# Changing a minibinder against a Methylacidiphilum regulator

The target is an Lrp/AsnC family transcriptional regulator from Methylacidiphilum.

Target sequence: MHNLLKVNPQLISDIVRLLEKNARLSISDIASALGISVEETAGLLKELEKEKFILAYKTIFDPEKIQKNRVRAVIEVKITPERGGGFDKLSKRIAGFEEVTSCFLMSGGYDLLVFLEGESLKEVALFVSEKLATLPGVISTATHFMLKTYKEQGIIFSAPSHFRLPVSP

Starting binder: MDEIEEFLEILELFGIDDPNDAINAAPLYFQELINDGFSREELERIYNELYEELKERFGDEFDSQLFYFLFKQFFQ

All structures and binding changes described here are computed predictions, not measurements.

## Variant 1: I to E at position 10, Q to V at position 73, F to R at position 74

How do these changes in binder helices 1 and 4 affect binding?

Prediction: Modelled affinity decreases sharply, so the starting design stays. Binder I10 lay against target L121 and K122, Q73 grazed the target, and F74 shared a backbone hydrogen bond with target L165. No reliable pose emerges, so a penalty for placing charge beside L121 is only a guess.

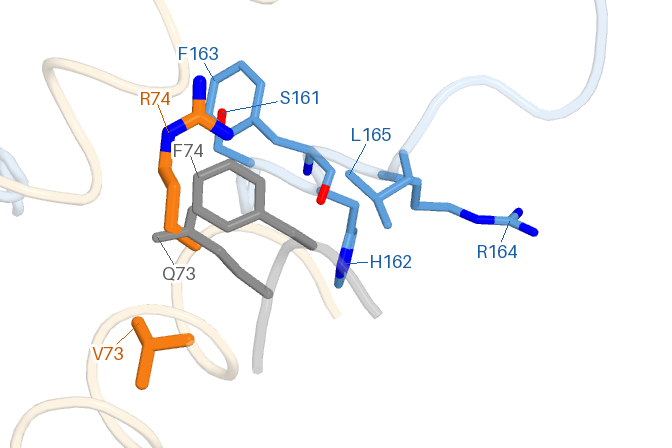
Changes at positions 73 and 74, overlaid on the earlier pose near target F163, R164 and L165, with old side chains gray, new ones orange and target residues blue. Here and below, any dashes link polar atoms that lie close in one sampled model; the discussion ignores those that don't recur across predictions.

## Variant 2: F to Y at position 14, A to L at position 25, F to W at position 30, E to Y at position 44

What do larger side chains in helices 1 to 3 do?

Prediction: The variant is predicted to bind more weakly and is dropped. Binder F14 nestled among target L121, V124, A125, V128, T143 and F145. Binder A25 met target F145, while F30 and, marginally, E44 met target L165. Crowding is plausible, but the new pose is too uncertain to tell.

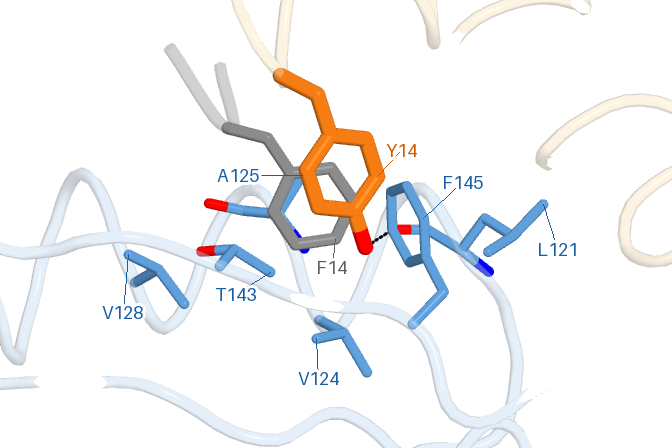
F to Y at position 14, with target L121, V124, V128 and F145.

## Variant 3: D to T at position 2, D to V at position 21, L to I at position 28

What follows from changing the N-terminal loop and helix 2?

Prediction: Computed affinity increases, and all three changes carry forward. Binder V21 rests on target F145, which D21 only brushed. I28 keeps leucine's contacts with target L121, F145 and L147 and adds target V71. Position 2 stays off the interface. Better nonpolar coverage may explain the gain, though no change is isolated.

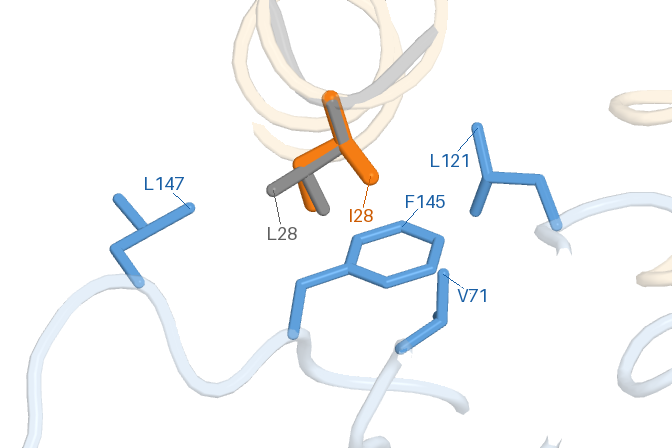
L to I at position 28, with target V71, L121, F145 and L147.

## Variant 4: F to L at position 14, I to V at position 34, Q to N at position 76

How do smaller side chains in helix 1, helix 2 and the tail fare?

Prediction: Binding is expected to weaken, and nothing is kept. Binder L14 misses target L121 and V124, V34 loses target F163 and L165, and N76 lacks the earlier backbone hydrogen bond to target R164. Binder I16 and V21 also leave target F145.

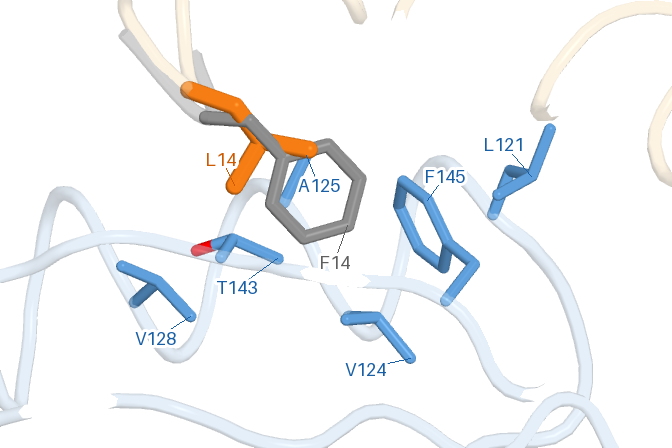
F to L at position 14, with target L121, V124, V128 and F145.

## Variant 5: L to N at position 43, Q to Y at position 73, F to Y at position 74, Q to R at position 76

What happens when helix 3 and the binder's C-terminal end change together?

Prediction: Modelled affinity decreases greatly, and the variant is discarded. None of the new residues holds a steady contact. Binder L43's packing against target L165 and P166 disappears, as do Q76's bond to target R164 and F30's contact with L165. This target loop may need nonpolar partners.

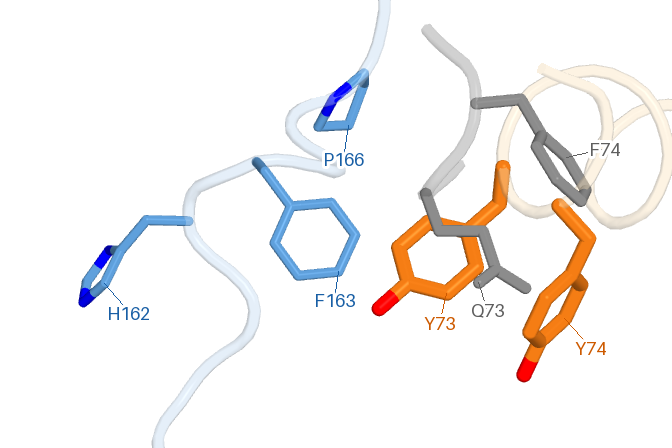
Tyrosines introduced at positions 73 and 74, with target H162, F163 and P166.

## Variant 6: L to R at position 13, I to E at position 16, L to F at position 70

What comes of charges in helix 1 and the next loop, plus a ring in helix 4?

Prediction: The variant is predicted to bind more weakly and is set aside. Binder R13 keeps leucine's packing, adding a hydrogen bond to target S129 and a salt bridge to target E130. E16 hydrogen-bonds to target T143, and F70 reaches target L147. However, binder positions 16 and 21 lose target F145, and E9 loses its salt bridge to target K122. The new polar bonds apparently cannot repay those losses.

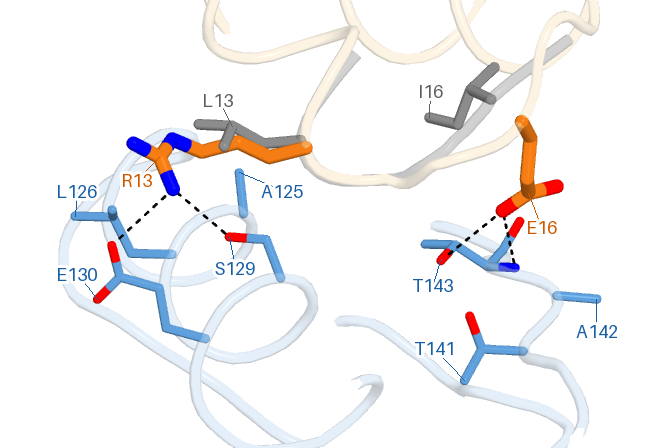
Changes at positions 13 and 16, with target S129, E130, A142 and T143.

## Variant 7: N to D at position 24

What does swapping an amide for an acid in helix 2 do?

Prediction: Computed affinity increases, making this the best design so far. Both side chains lie against target L147, and binder N35 gains a hydrogen bond to target N69. The gain belongs to D24, but its own contacts do not explain it.

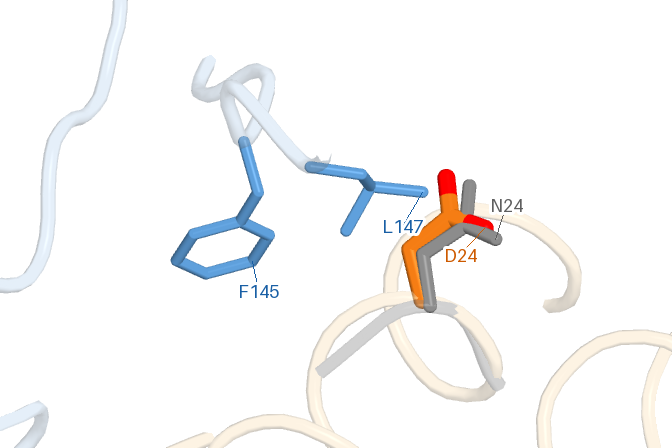
N to D at position 24, with target F145 and L147.

## Variant 8: I to V at position 34, D to E at position 36, F to Y at position 71

How does binding respond to conservative changes in helices 2 and 4?

Prediction: Weaker binding is predicted, so none is adopted. Binder position 34 moves from grazing target L165 to resting on P166, while positions 36 and 71 stay out of contact. Binder R40 loses its hold on target P166, and N35 its bond to target N69, which may contribute.

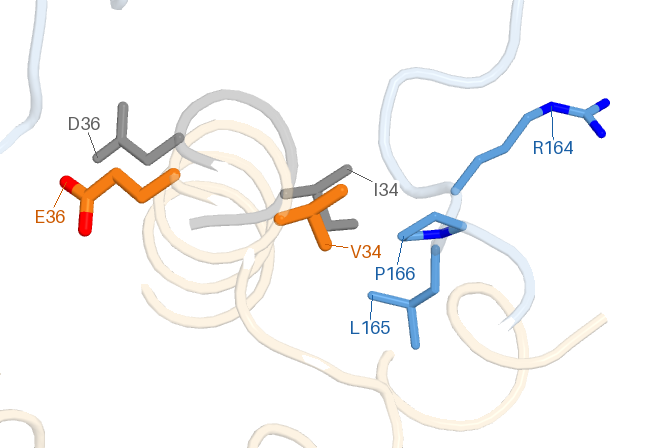
Changes at positions 34 and 36, with target R164, L165 and P166.

## Variant 9: F to I at position 14, Q to R at position 31, I to V at position 34, Q to E at position 73

Where do these changes in helices 1, 2 and 4 lead?

Prediction: Expected affinity decreases, and variant 7 stays. Binder R31, V34 and F74 gain contact with target F163, and E73 skims that loop. But I14 loses target L121, V124 and V128, suggesting that isoleucine cannot cover the patch the ring spanned.

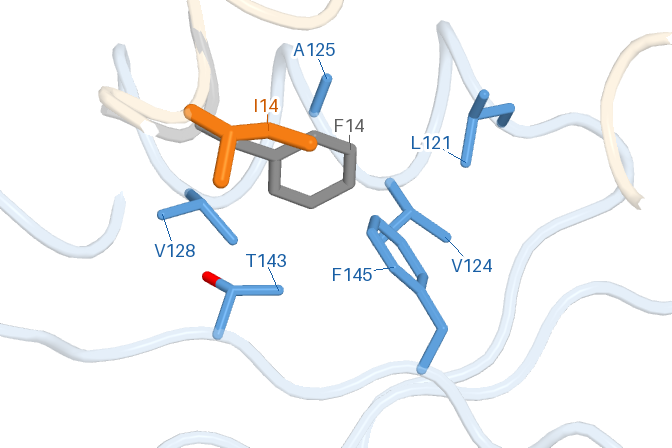
F to I at position 14, with target L121, V124, V128 and F145.

## Variant 10: E to D at position 32, R to D at position 40, Y to P at position 47

What is the effect of these changes in helices 2 and 3?

Prediction: The variant is predicted to bind far more weakly and is dropped. The pose shifts, and the aspartates lose the hydrogen bonds that binder E32 and R40 made to the target backbone at L121 and P166. Position 47 makes no contact, but proline could distort helix 3.

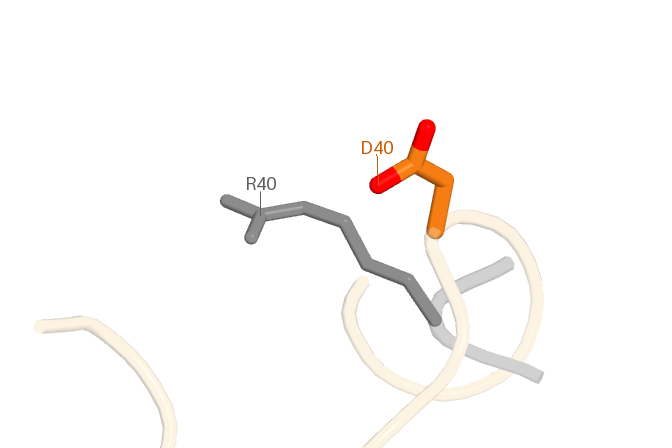
R to D at position 40, with the old binder overlaid on the new pose and no target residue close enough to draw.

## Variant 11: S to E at position 64

How does an added acid in helix 4 affect binding?

Prediction: Modelled affinity is essentially unchanged, and serine stays. Neither side chain engages the target. Binder N35 loses its bond to target N69, which suggests that bond matters little.

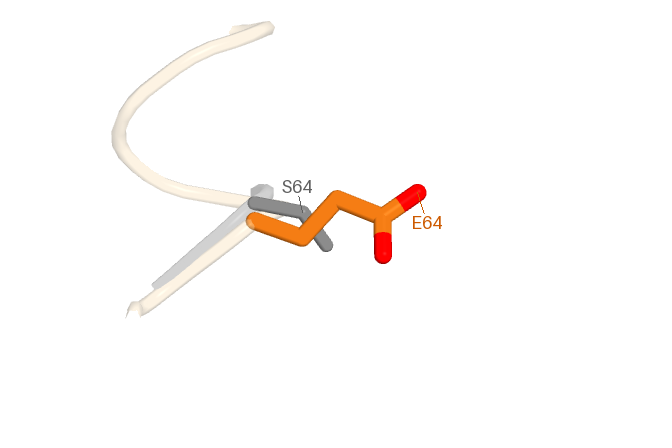
S to E at position 64, with no target residue nearby.

## Variant 12: I to V at position 34, E to A at position 53, D to E at position 60, L to R at position 66

What results from these changes across helices 2 to 4 and a connecting loop?

Prediction: The variant is predicted to bind more tightly, and all four changes are kept. None of the new residues steadily touches the target, although binder F74 now meets target L165. The effect may be indirect. V34 also appeared in three variants with lower predicted affinity, so it cannot be credited alone.

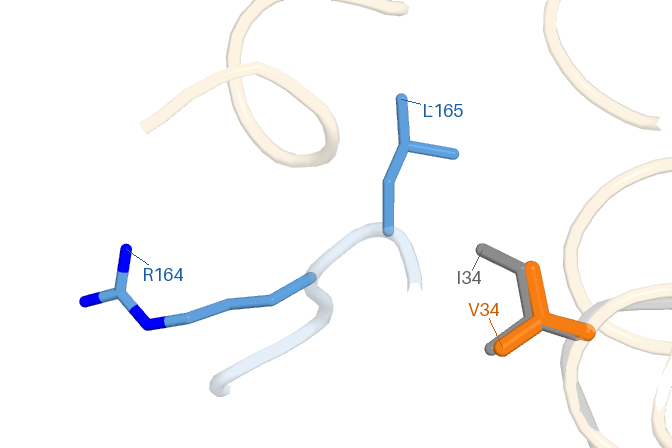
I to V at position 34, with target R164 and L165.

## Variant 13: L to M at position 50, R to M at position 57, E to R at position 61

What happens when helix 3 and the following loop change?

Prediction: Computed affinity holds level, leaving variant 12 the best design so far. All three positions remain off the interface. Elsewhere, binder E6 gains packing with target K122, and F74 loses it with target L165.

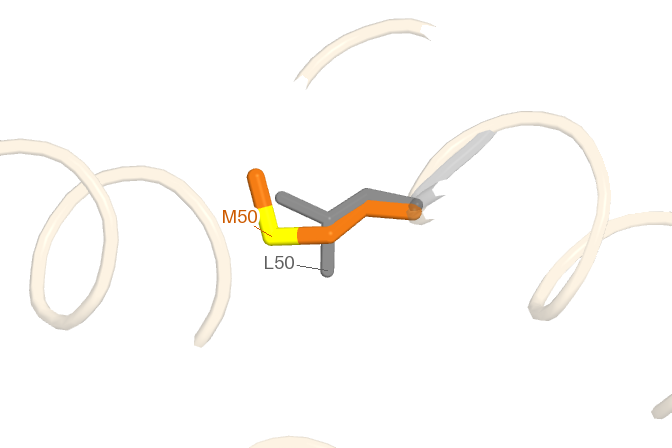
L to M at position 50, with no target residue in range.

## Variant 14: V to I at position 21, Q to F at position 31, E to I at position 32, F to Q at position 75

How does a more hydrophobic helix 2 fare with a more polar tail?

Prediction: Modelled affinity decreases steeply, and nothing carries forward. Binder I21 and F31 retain target F145 and F163, respectively. I32 still touches target S120 and L121 but cannot make glutamate's hydrogen bond. Binder Q75 only brushes target L165, and L43 loses it. Either the missing bond or the looser packing could be responsible.

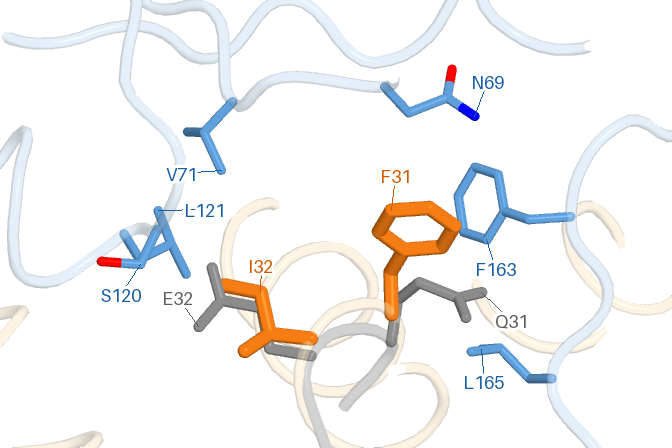
Changes at positions 31 and 32, with target S120, L121 and F163.

## Variant 15: L to M at position 50

What does this helix 3 change do alone?

Prediction: Binding is predicted to stay about the same, and leucine remains. Neither residue contacts the target, and binder V34 replaces Q31 against target F163.

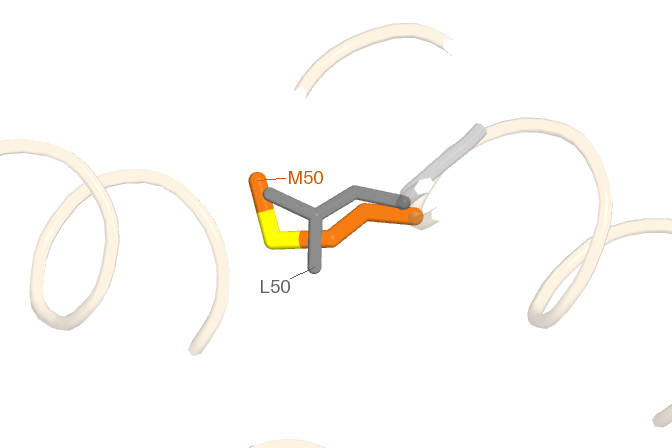
L to M at position 50, with no target residue close by.

## Variant 16: S to Y at position 39

What comes of a ring in the loop before helix 3?

Prediction: Expected affinity hardly moves, so the change is not kept. Binder S39 skimmed target P166, whereas Y39 lies against target S168 and P169. Binder Q31 loses target F163. Extra contact at the target's tip seems to bring little net benefit.

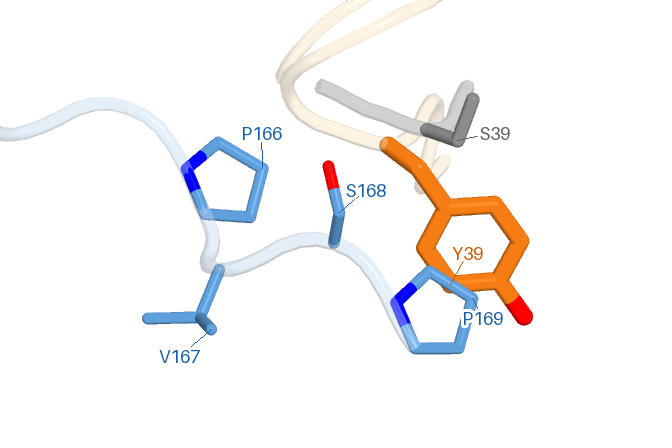
S to Y at position 39, with target P166, S168 and P169.

## Variant 17: F to T at position 14, S to G at position 39, L to H at position 43

How does binding respond when helix 1, helix 3 and the loop before it change?

Prediction: Much weaker binding is predicted, and the variant is discarded. Of the ring's target partners, binder T14 keeps only A125 and T143. G39 makes no contact, and H43 keeps target P166 but loses L165, as do binder F30 and F75. Thinner packing on both hydrophobic patches is a likely cause.

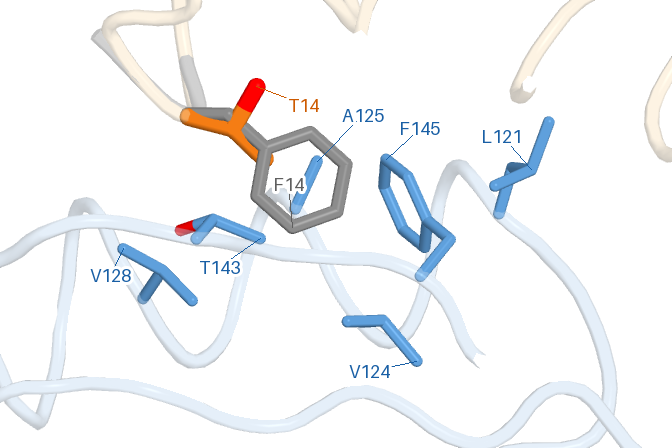
F to T at position 14, with target L121, A125, T143 and F145.

## Variant 18: F to Y at position 71

What does one added hydroxyl in helix 4 do?

Prediction: Computed affinity decreases, and phenylalanine stays. Neither ring steadily touches the target, so contacts offer no explanation. The hydroxyl might disturb the binder's own packing, and may also have contributed in variant 8.

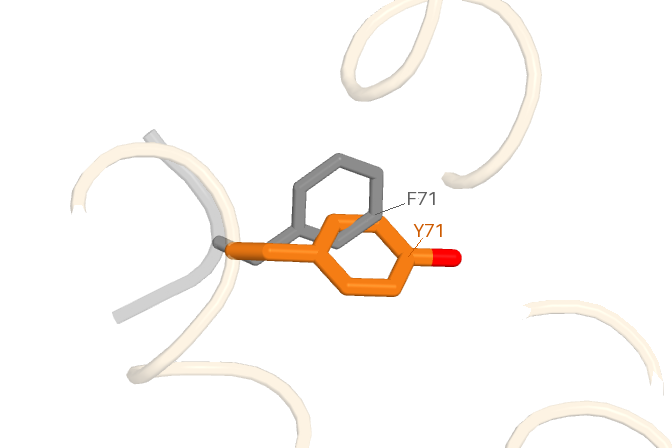
F to Y at position 71, with no target residue near enough to show.

## What this target wants from a binder

The best design overall is variant 12, which includes the changes from variants 3 and 7. It has a confidently modelled interface and is predicted to bind far more tightly than the start.

Final binder: MTEIEEFLEILELFGIDDPNVAIDAAPIYFQELVNDGFSREELERIYNELYEALKERFGEEFDSQRFYFLFKQFFQ

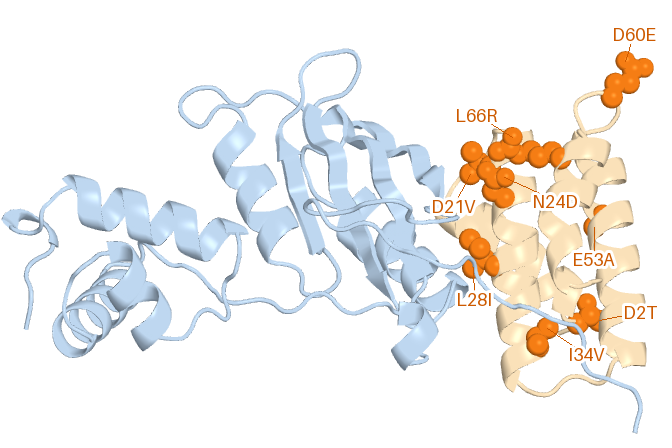
The final complex, with the target pale blue, the binder pale orange and side chains that differ from the start as orange spheres.

The predictions favor nonpolar cover on two target patches. The first, around L121, A125 and F145, takes binder F14, supported by I10, L13, I16, V21, A25 and I28. The second, the loop from F163 to P166, takes binder F30, L43, F74 and F75. Around them, binder E6 and E9 pair with target K122, E32 hydrogen-bonds to the backbone of target L121, and aspartate is favored over asparagine at binder position 24.

The predictions argue against tyrosine at binder position 71. Less firmly, because these changes came in groups, they also disfavor replacing F14 or E32, putting charges at 10, 13 or 16, making 43 or 75 polar, and placing proline in helix 3.